Q: The target is the Quercetin 2,3-dioxygenase C-terminal cupin domain-containing protein from Xanthocytophaga.

Target sequence: MIVQNKAVIHLAEQRGFLSSEGQKSYVTFNFGEYQNEHRKPFGVLQLWNEEILSAEKSIELTVPQSVEVVLVPLAGLIEYKDSKGTENFISAGQIYVTSLSEGTSYRIINPFEKDETVICLHMWLTRRTTDIADPTEQITFNLDEINQLLPLITATTKPYLCYIGKYDGRVKGEYTLTDNRNGIYVFVITGAFEVQDRLLHAKDALALWETESIDFEALSEGAILLLFEVSGEFPA

Starting minibinder: MSKKAIVKAYKVLAKLFDAGGPVDEKKIRKLMKEEGISDSDINKIWSAFRATGSDNRQALIAAVNSLAQ

Folding the sequences together gives this model.
């Protein structure tokens, strides 16, 4: 049997949903009470949540293993605090990356006092406990630089790379993997894309492996996607 | 600057995430005052912005980031 494209579509409506007063989470991979045999991690990518917080609400988590925590605010501002004493504000237009060892706790906080909702993407990427801990990074990007992939995380010490891009409608793009043993995870933040001939709307994602490159086309004006190249093991 | 002032400054920055171009000092100062940011803190933000050497929104974000505690 010849298998030419290894791909899984993660539809937004098929995400797990966890909620409490003023806090909602849309969960892509197995997390907390959400357990699905078809939502196991994708390489080193262990968690991909959309966190929605009303004013003054927060989420507190303890990492069960050494991970990179990646935060991308989509609307508003978040405050990050961890049990090591690190505190930062992260706004839309920034990505925040911090390496946490097993057992470290952290909070994601909506610091507004009223009437403001924040939306943040929240990811874990596995690191081995023997890897060198990288410093916390807070990187600003400018989506006015359209029709291209902007590099967000490209450090060679990390088991992943991250890019973001905003595109005019009908504009095409492509990405060549740095290592064809890696997987690609593409998430649509806004609008719609055709990625490797699959239609993705906002909050849909596509996981791809055993490929050398991907191509995509924006299907709506000002469409935005987030792209991770991740190492690890993928389905046979 | 206090955490409350920083949060208010970021609220103003969210209103400035329109298409590019240089930031408008009079507009920014007015928005900051309307948000309840003190004249002293507004002056600190503006001084940090000028120190960036740029005139765009990213430079204003960087200025506010530099003042965050």

A: Every structure and binding change here comes from computed predictions, not from measurement.

Q: What would you expect if I6V/G20F were applied to the binder?

A: Expect weaker binding, likely. The binder's Ile6, in helix 1, rests on the target's Phe89, while its loop residue Gly20 only grazes the target's Asp144. The variant has no reliable placement. Valine may shorten a useful hydrophobic contact, or phenylalanine may strain the loop. The starting design remains the baseline.

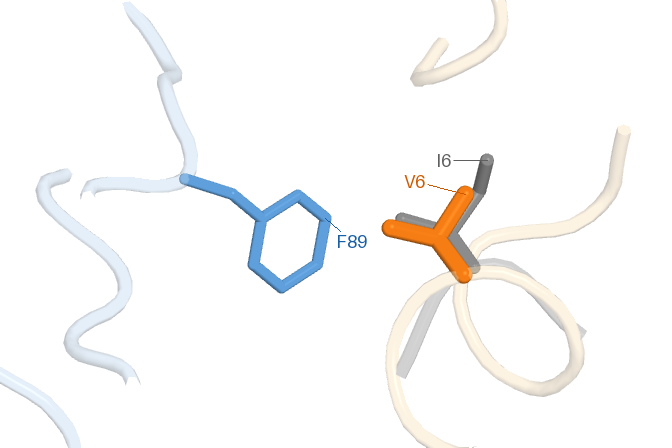
The binder's I6V is shown near the target's Phe89, with the old side chain gray, the new one orange and target residues blue. These views use one predicted model apiece and draw its polar contacts as dashes; the text counts only contacts that most of the models share.

Q: Is K3P/I6L/D18E/A19G worse at binding than the baseline?

A: Yes, it is predicted to be worse, with no clear binding arrangement. In the binder's helix 1, Lys3 forms salt bridges with the target's Glu79 and Glu87, despite the like charge of nearby Lys81, and proline cannot replace them. Leucine also reshapes the side chain against the target's Phe89. The binder's Asp18 and Ala19 make little or no contact, though glycine could loosen the helix.

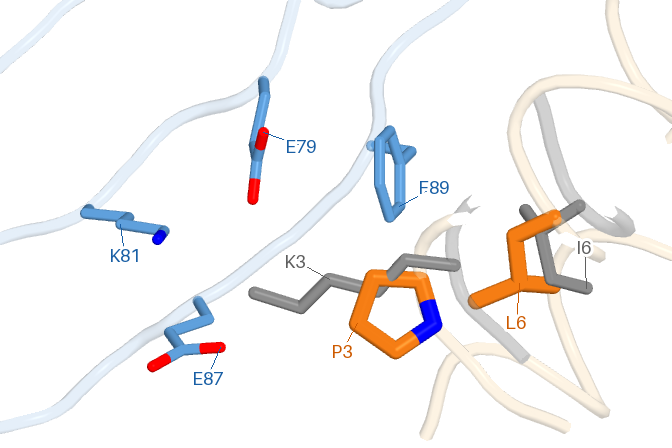
The binder's K3P and I6L are shown with the target's Glu79, Lys81, Glu87 and Phe89.

Q: If R57H were made, would the binder lose grip?

A: No, its predicted grip tightens greatly, and this becomes the baseline. The binder's Arg57, in helix 4, forms a salt bridge with the target's Asp144, whereas histidine makes no lasting contact. Elsewhere, the binder's Tyr10 settles against the target's Gly76 and Phe112, and Lys3 against Glu79. Its Val7 and Tyr10 leave the target's Phe89, and its Lys11 loses a salt bridge to Glu116. Perhaps the shorter side chain lets the binder seat better, but the contacts don't fully explain the gain.

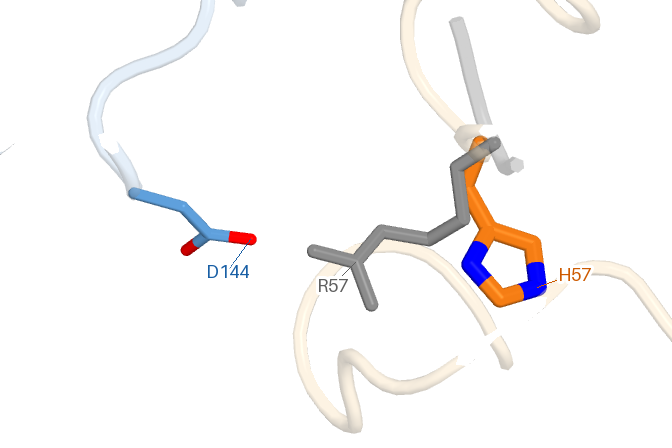
The binder's R57H is shown with the target's Asp144.

Q: Give me a call on I6F/Y10R/Q58K/I61V: keep, cut, or indifferent?

A: Cut; predicted binding worsens sharply, and no dependable complex emerges. The binder's Tyr10, in helix 1, lies against the target's Gly76, Leu77, Ser91 and Phe112 and hydrogen bonds to the Gly76 backbone. Arginine puts charge into that largely nonpolar site, while phenylalanine at binder position 6 may crowd the target's Phe89. The binder's Gln58 and Ile61, in helix 4, only brush the surface. No single substitution can be blamed.

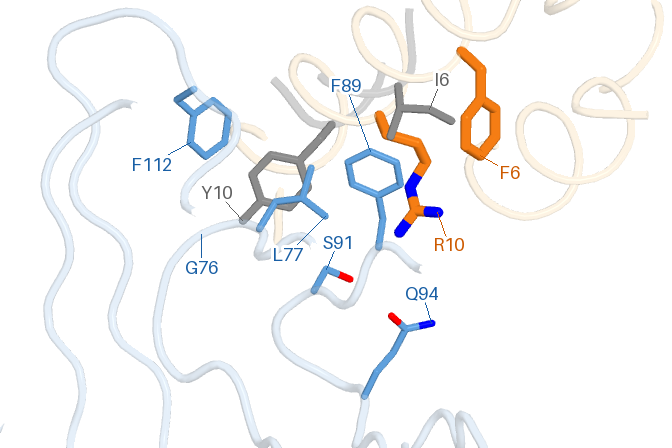
The binder's Y10R and I6F are shown with the target's Gly76, Leu77, Phe89, Ser91, Gln94 and Phe112.

Q: What would you expect from Q58M/N65Q?

A: Expect much weaker binding. In helix 4, the binder's Asn65 sits on the target's Phe89 and hydrogen bonds to Ser91 and Gln94. The longer glutamine bonds to Gln94 and Gln138 instead, giving up Phe89. The binder's Met58 settles on the target's Gly93 and Thr140, which Gln58 only skims. Helix 1 adjusts too: Val7 and Tyr10 regain the target's Phe89, but Tyr10 loses its packing on Gly76 and Phe112. The new contacts apparently fail to repay those lost.

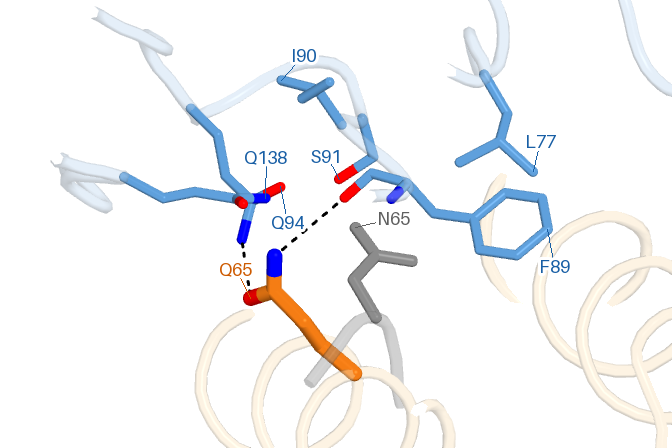
The binder's N65Q is shown with the target's Leu77, Phe89, Ile90, Ser91, Gln94 and Gln138.

Q: Is K4D/I6Y/V7T/Y10F a poorer binder than the baseline?

A: Yes, far poorer in the prediction, and its position is uncertain. Phenylalanine lacks the hydroxyl that the binder's Tyr10 can offer the target's Gly76 backbone. Threonine makes binder position 7 polar where valine meets the target's Pro111 and Phe112. Tyrosine adds bulk beside the target's Phe89, and aspartate brings a like charge near its Glu113. Any of these could contribute.

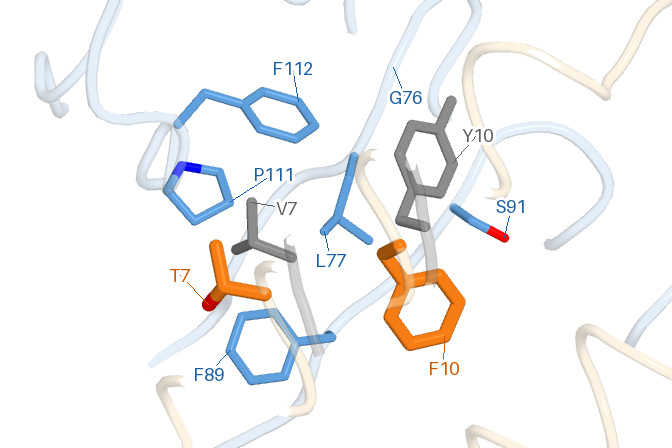
The binder's Y10F and V7T are shown with the target's Gly76, Leu77, Phe89, Ser91, Pro111 and Phe112.

Q: Would Y10I/N65L loosen the binder's hold?

A: Yes, its modelled hold loosens. The binder's Ile10 reaches only the target's Leu77, losing the tyrosine's hydrogen bond and broader packing. Its Leu65 stays on the target's Phe89 but cannot hydrogen bond to Ser91 or Gln94. The binder's Val7 gains Phe89, while its Lys3 and Ala62 lose packing on the target's Glu79 and Thr140.

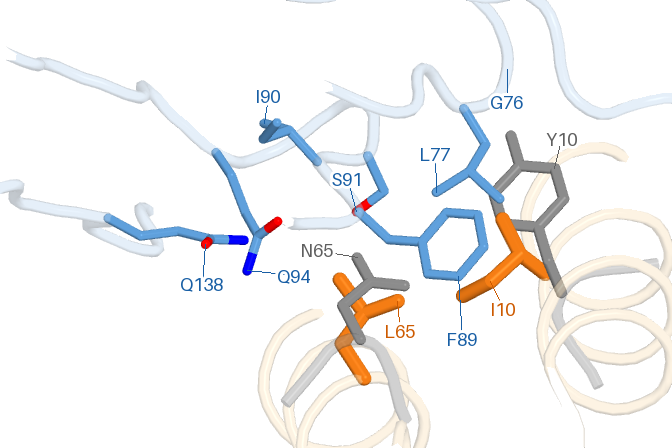
The binder's N65L and Y10I are shown with the target's Gly76, Leu77, Phe89, Ile90, Ser91, Gln94 and Gln138.

Q: Keep or cut I61H/A62N?

A: Cut; computed binding falls steeply, leaving no trustworthy docking position. In helix 4, the binder's Ala62 fits against the target's Thr140, and its Ile61 lightly touches Ser91. Asparagine may be too large for the alanine's space, and histidine may disturb packing around position 61. Their effects can't be separated.

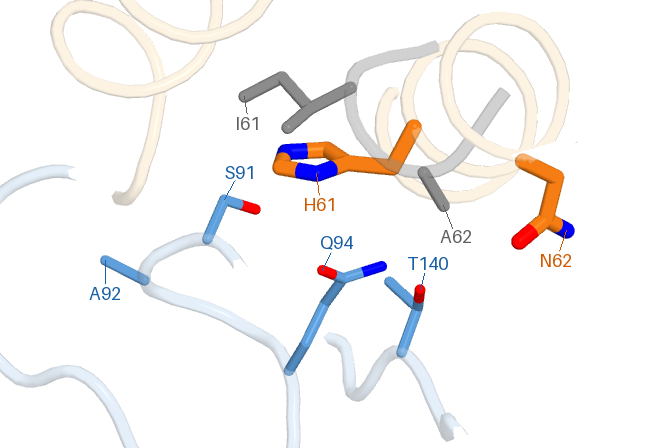
The binder's I61H and A62N are shown with the target's Ser91, Ala92, Gln94 and Thr140.

Q: What should happen with K3L/I6V/N65M/Q69W?

A: Expect a large drop in binding. No convincing complex forms. The binder's Lys3, Ile6 and Asn65 all touch the target's Phe89, so much of that ring's surroundings changes at once. Leucine also removes the salt bridge to the target's Glu79, and methionine the hydrogen bonds to its Ser91 and Gln94. Tryptophan adds bulk at the binder's tail, where Gln69 hardly reaches the target's Glu87.

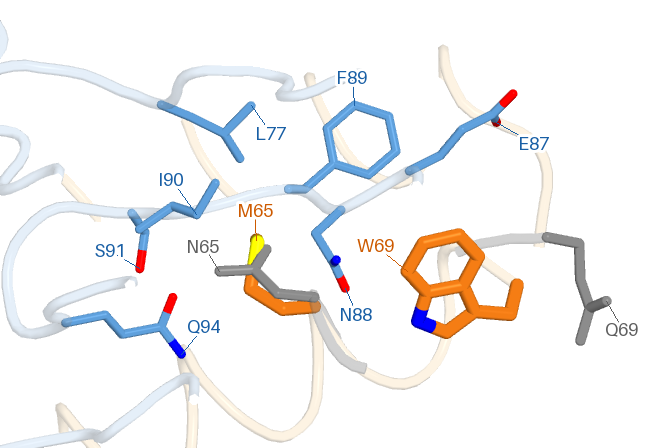
The binder's N65M and Q69W are shown with the target's Leu77, Glu87, Asn88, Phe89, Ile90, Ser91 and Gln94.

Q: Is Y10I alone worse than the baseline?

A: Yes, it is predicted to be much worse, with no settled placement. This isolates binder position 10. Isoleucine is hydrophobic, but it probably cannot span the target's Gly76, Leu77, Ser91 and Phe112, and its side chain offers no hydrogen bond. Y10I/N65L fares less badly, hinting that leucine at binder position 65 partly compensates.

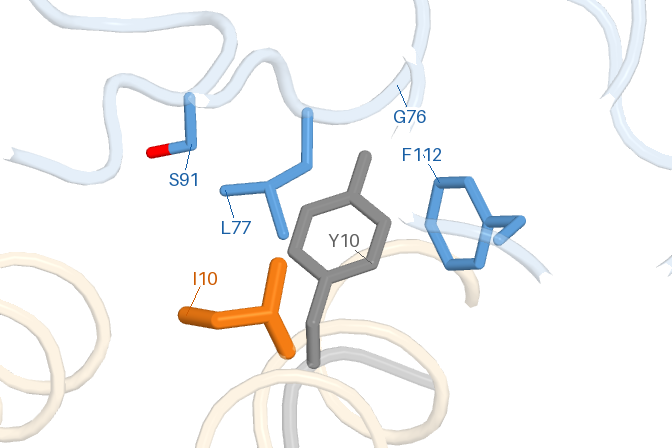
The binder's Y10I is shown with the target's Gly76, Leu77, Ser91 and Phe112.

Q: Would the binder lose grip with K3L/Y10M/K11R/N65D?

A: Yes, its predicted grip loosens greatly, and its orientation is unresolved. The binder gives up the Lys3 salt bridge to the target's Glu79, along with the Tyr10 ring and hydroxyl. Aspartate at position 65 puts a charge beside the target's Phe89, which is probably costly. Arginine keeps the charge of the binder's Lys11 but alters the side chain lying on the target's Phe112.

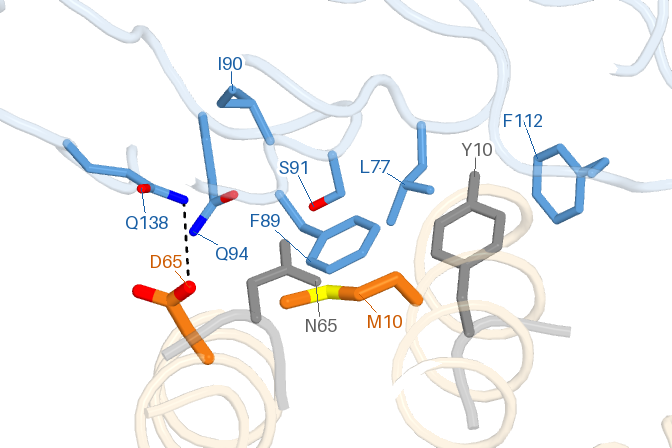
The binder's N65D and Y10M are shown with the target's Leu77, Phe89, Ile90, Ser91, Gln94, Phe112 and Gln138.

Q: What is your call on A68S?

A: Indifferent; predicted binding is about flat, so the baseline stays. The binder's Ala68, at the end of helix 4, touches the target's Phe89, and serine does the same. Both are small, and the added hydroxyl seems to matter little.

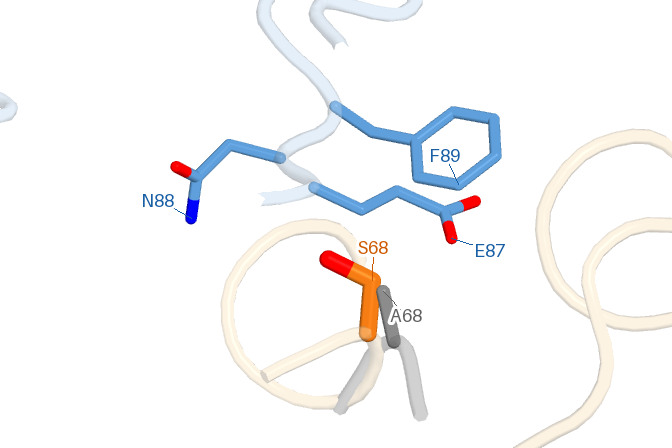
The binder's A68S is shown with the target's Glu87, Asn88 and Phe89.

Q: What would you expect from K3E/F17M/A62V/A68K?

A: Expect far weaker binding, without a well-defined complex. Glutamate at binder position 3 faces the target's Glu79, likely turning attraction into repulsion. Valine and lysine enlarge small side chains lying against the target's Thr140 and Phe89. Methionine replaces the binder's Phe17 ring, which rests on the target's Ala92. The loss belongs to the set as a whole.

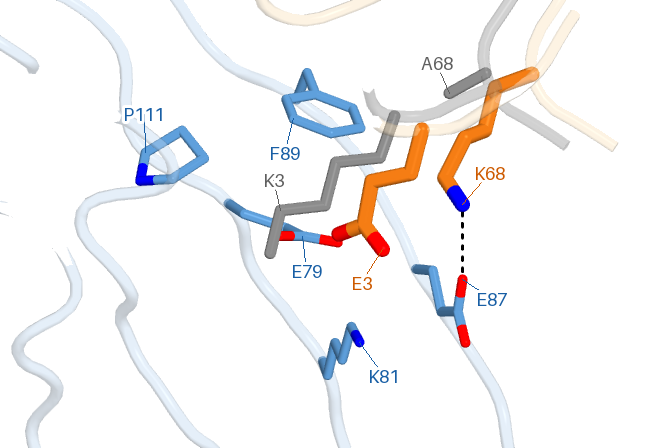
The binder's K3E and A68K are shown with the target's Glu79, Lys81, Glu87, Phe89 and Pro111.

Q: Does Y10L bind less well than the baseline?

A: Yes, modelled binding is weaker, and the binder shifts. Its Leu10 meets the target's Leu77 and Phe89, abandoning Gly76, Ser91 and Phe112. The binder's Val7 gains the target's Phe89 and its Lys11 pairs with Glu116, but its Lys3, Ala62 and Asn65 lose packing. Hydrophobicity alone seems insufficient at position 10.

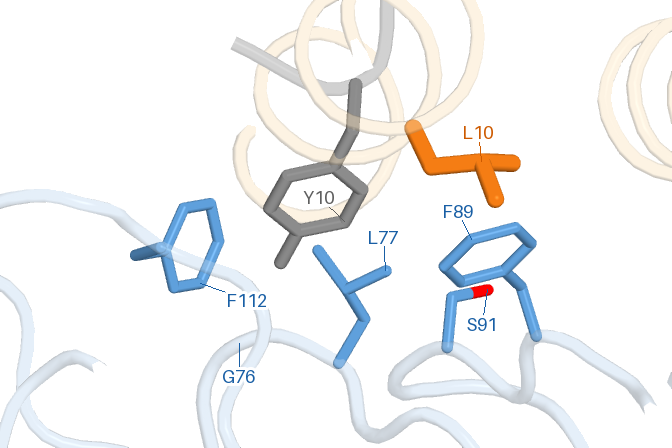
The binder's Y10L is shown with the target's Gly76, Leu77, Phe89, Ser91 and Phe112.

Q: If Q58M/N65V were made, would the grip slacken?

A: No, the predicted grip tightens greatly, making this the baseline. The binder's Met58 lies across the target's Gly93, Thr140 and Asn142. Its Val65 keeps Phe89 while giving up the hydrogen bonds to the target's Ser91 and Gln94. This variant differs from Q58M/N65Q only at position 65, so valine is strongly favored over glutamine, perhaps because a compact nonpolar group suits the ring. Methionine's own share is unknown.

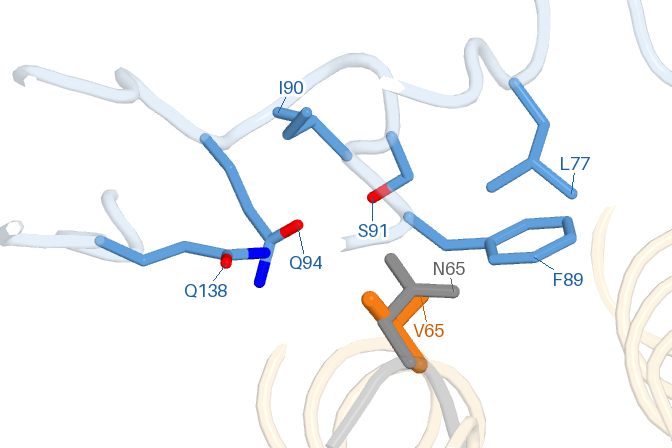
The binder's N65V is shown with the target's Leu77, Phe89, Ile90, Ser91, Gln94 and Gln138.

Q: Keep, cut, or indifferent on Y10W/G21E/I61V/A68S?

A: Keep; predicted binding improves, and all four substitutions enter the baseline. The binder's Trp10 covers the target's Gly76, Leu77 and Phe112, hydrogen bonding to Ser91 instead of the Gly76 backbone. Like tyrosine, it combines a broad ring with a hydrogen bond donor. The binder's Glu21, in a loop, makes no lasting contact, Val61 still skims the target's Ser91, and Ser68 stays on Phe89. Tryptophan is a plausible source of the gain, but it is not isolated.

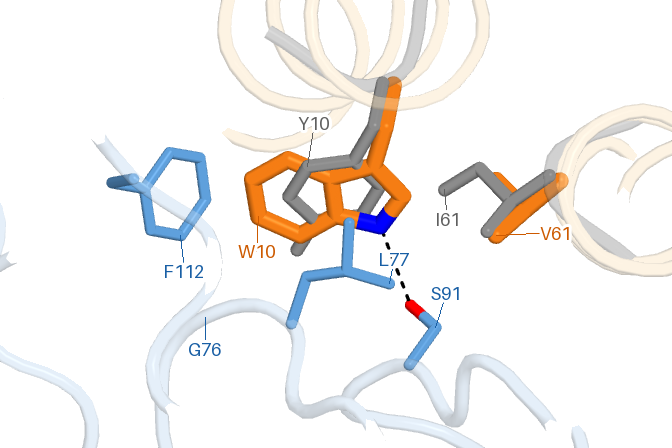
The binder's Y10W and I61V are shown with the target's Gly76, Leu77, Ser91 and Phe112.

Q: What would you expect from V7A?

A: Expect much weaker binding, with no reliable fit. The binder's Val7 nestles among the target's Phe89, Pro111 and Phe112. Alanine suits a helix but lacks valine's branching methyl groups, so it probably leaves a gap in this hydrophobic patch.

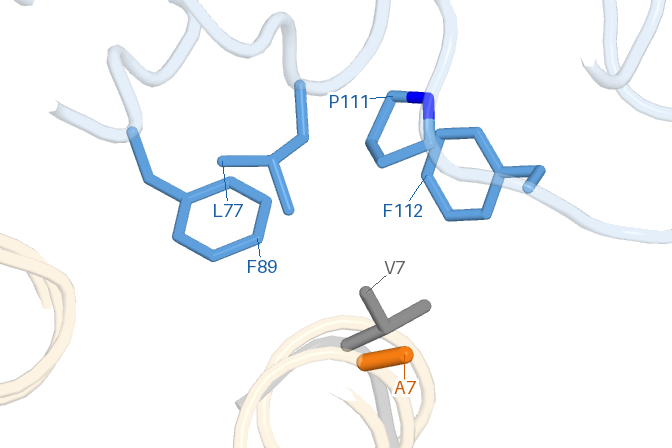
The binder's V7A, laid onto the baseline's pose, is shown with the target's Leu77, Phe89, Pro111 and Phe112.

Q: Which design comes out best overall?

A: The one carrying Y10W/G21E/R57H/Q58M/I61V/N65V/A68S. It is predicted to bind far better than the start, and its interface is modelled with confidence.

Final sequence: MSKKAIVKAWKVLAKLFDAGEPVDEKKIRKLMKEEGISDSDINKIWSAFRATGSDNHMALVAAVVSLSQ

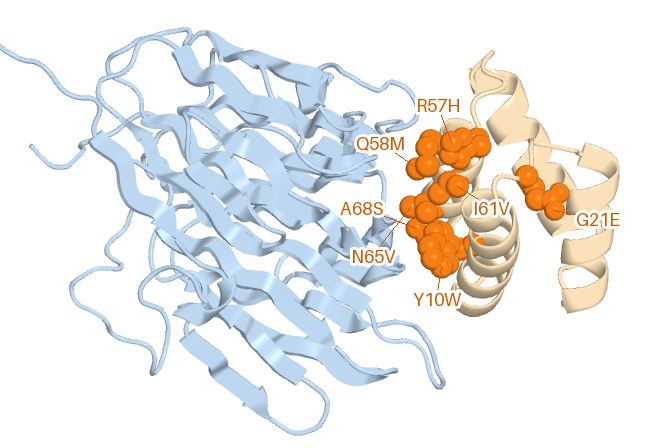
The whole final complex is shown with the target pale blue, the binder pale orange and the side chains that differ from the start as orange spheres.

Q: What does this target want from a binder?

A: The predictions favor helices 1 and 4 closing around the target's Phe89 and its neighbors. On helix 1, they favor isoleucine at position 6, valine at 7, and a large aromatic that can hydrogen bond at 10. Lysines at 3, 4 and 11 complement the target's Glu79 and Glu87, Glu113, and Glu116, respectively.

On helix 4, they favor histidine over arginine at 57, even at the cost of a salt bridge, and methionine at 58 paired with valine at 65. Small side chains fit at 62, against the target's Thr140, and at 68, against Phe89.

The clearest things to avoid are alanine at binder position 7, isoleucine or leucine at 10, and glutamine at 65 alongside Met58. Removing the positive charge at 3, changing Ile6, or enlarging 62 or 68 also looks unfavorable, though that evidence comes only from combined substitutions.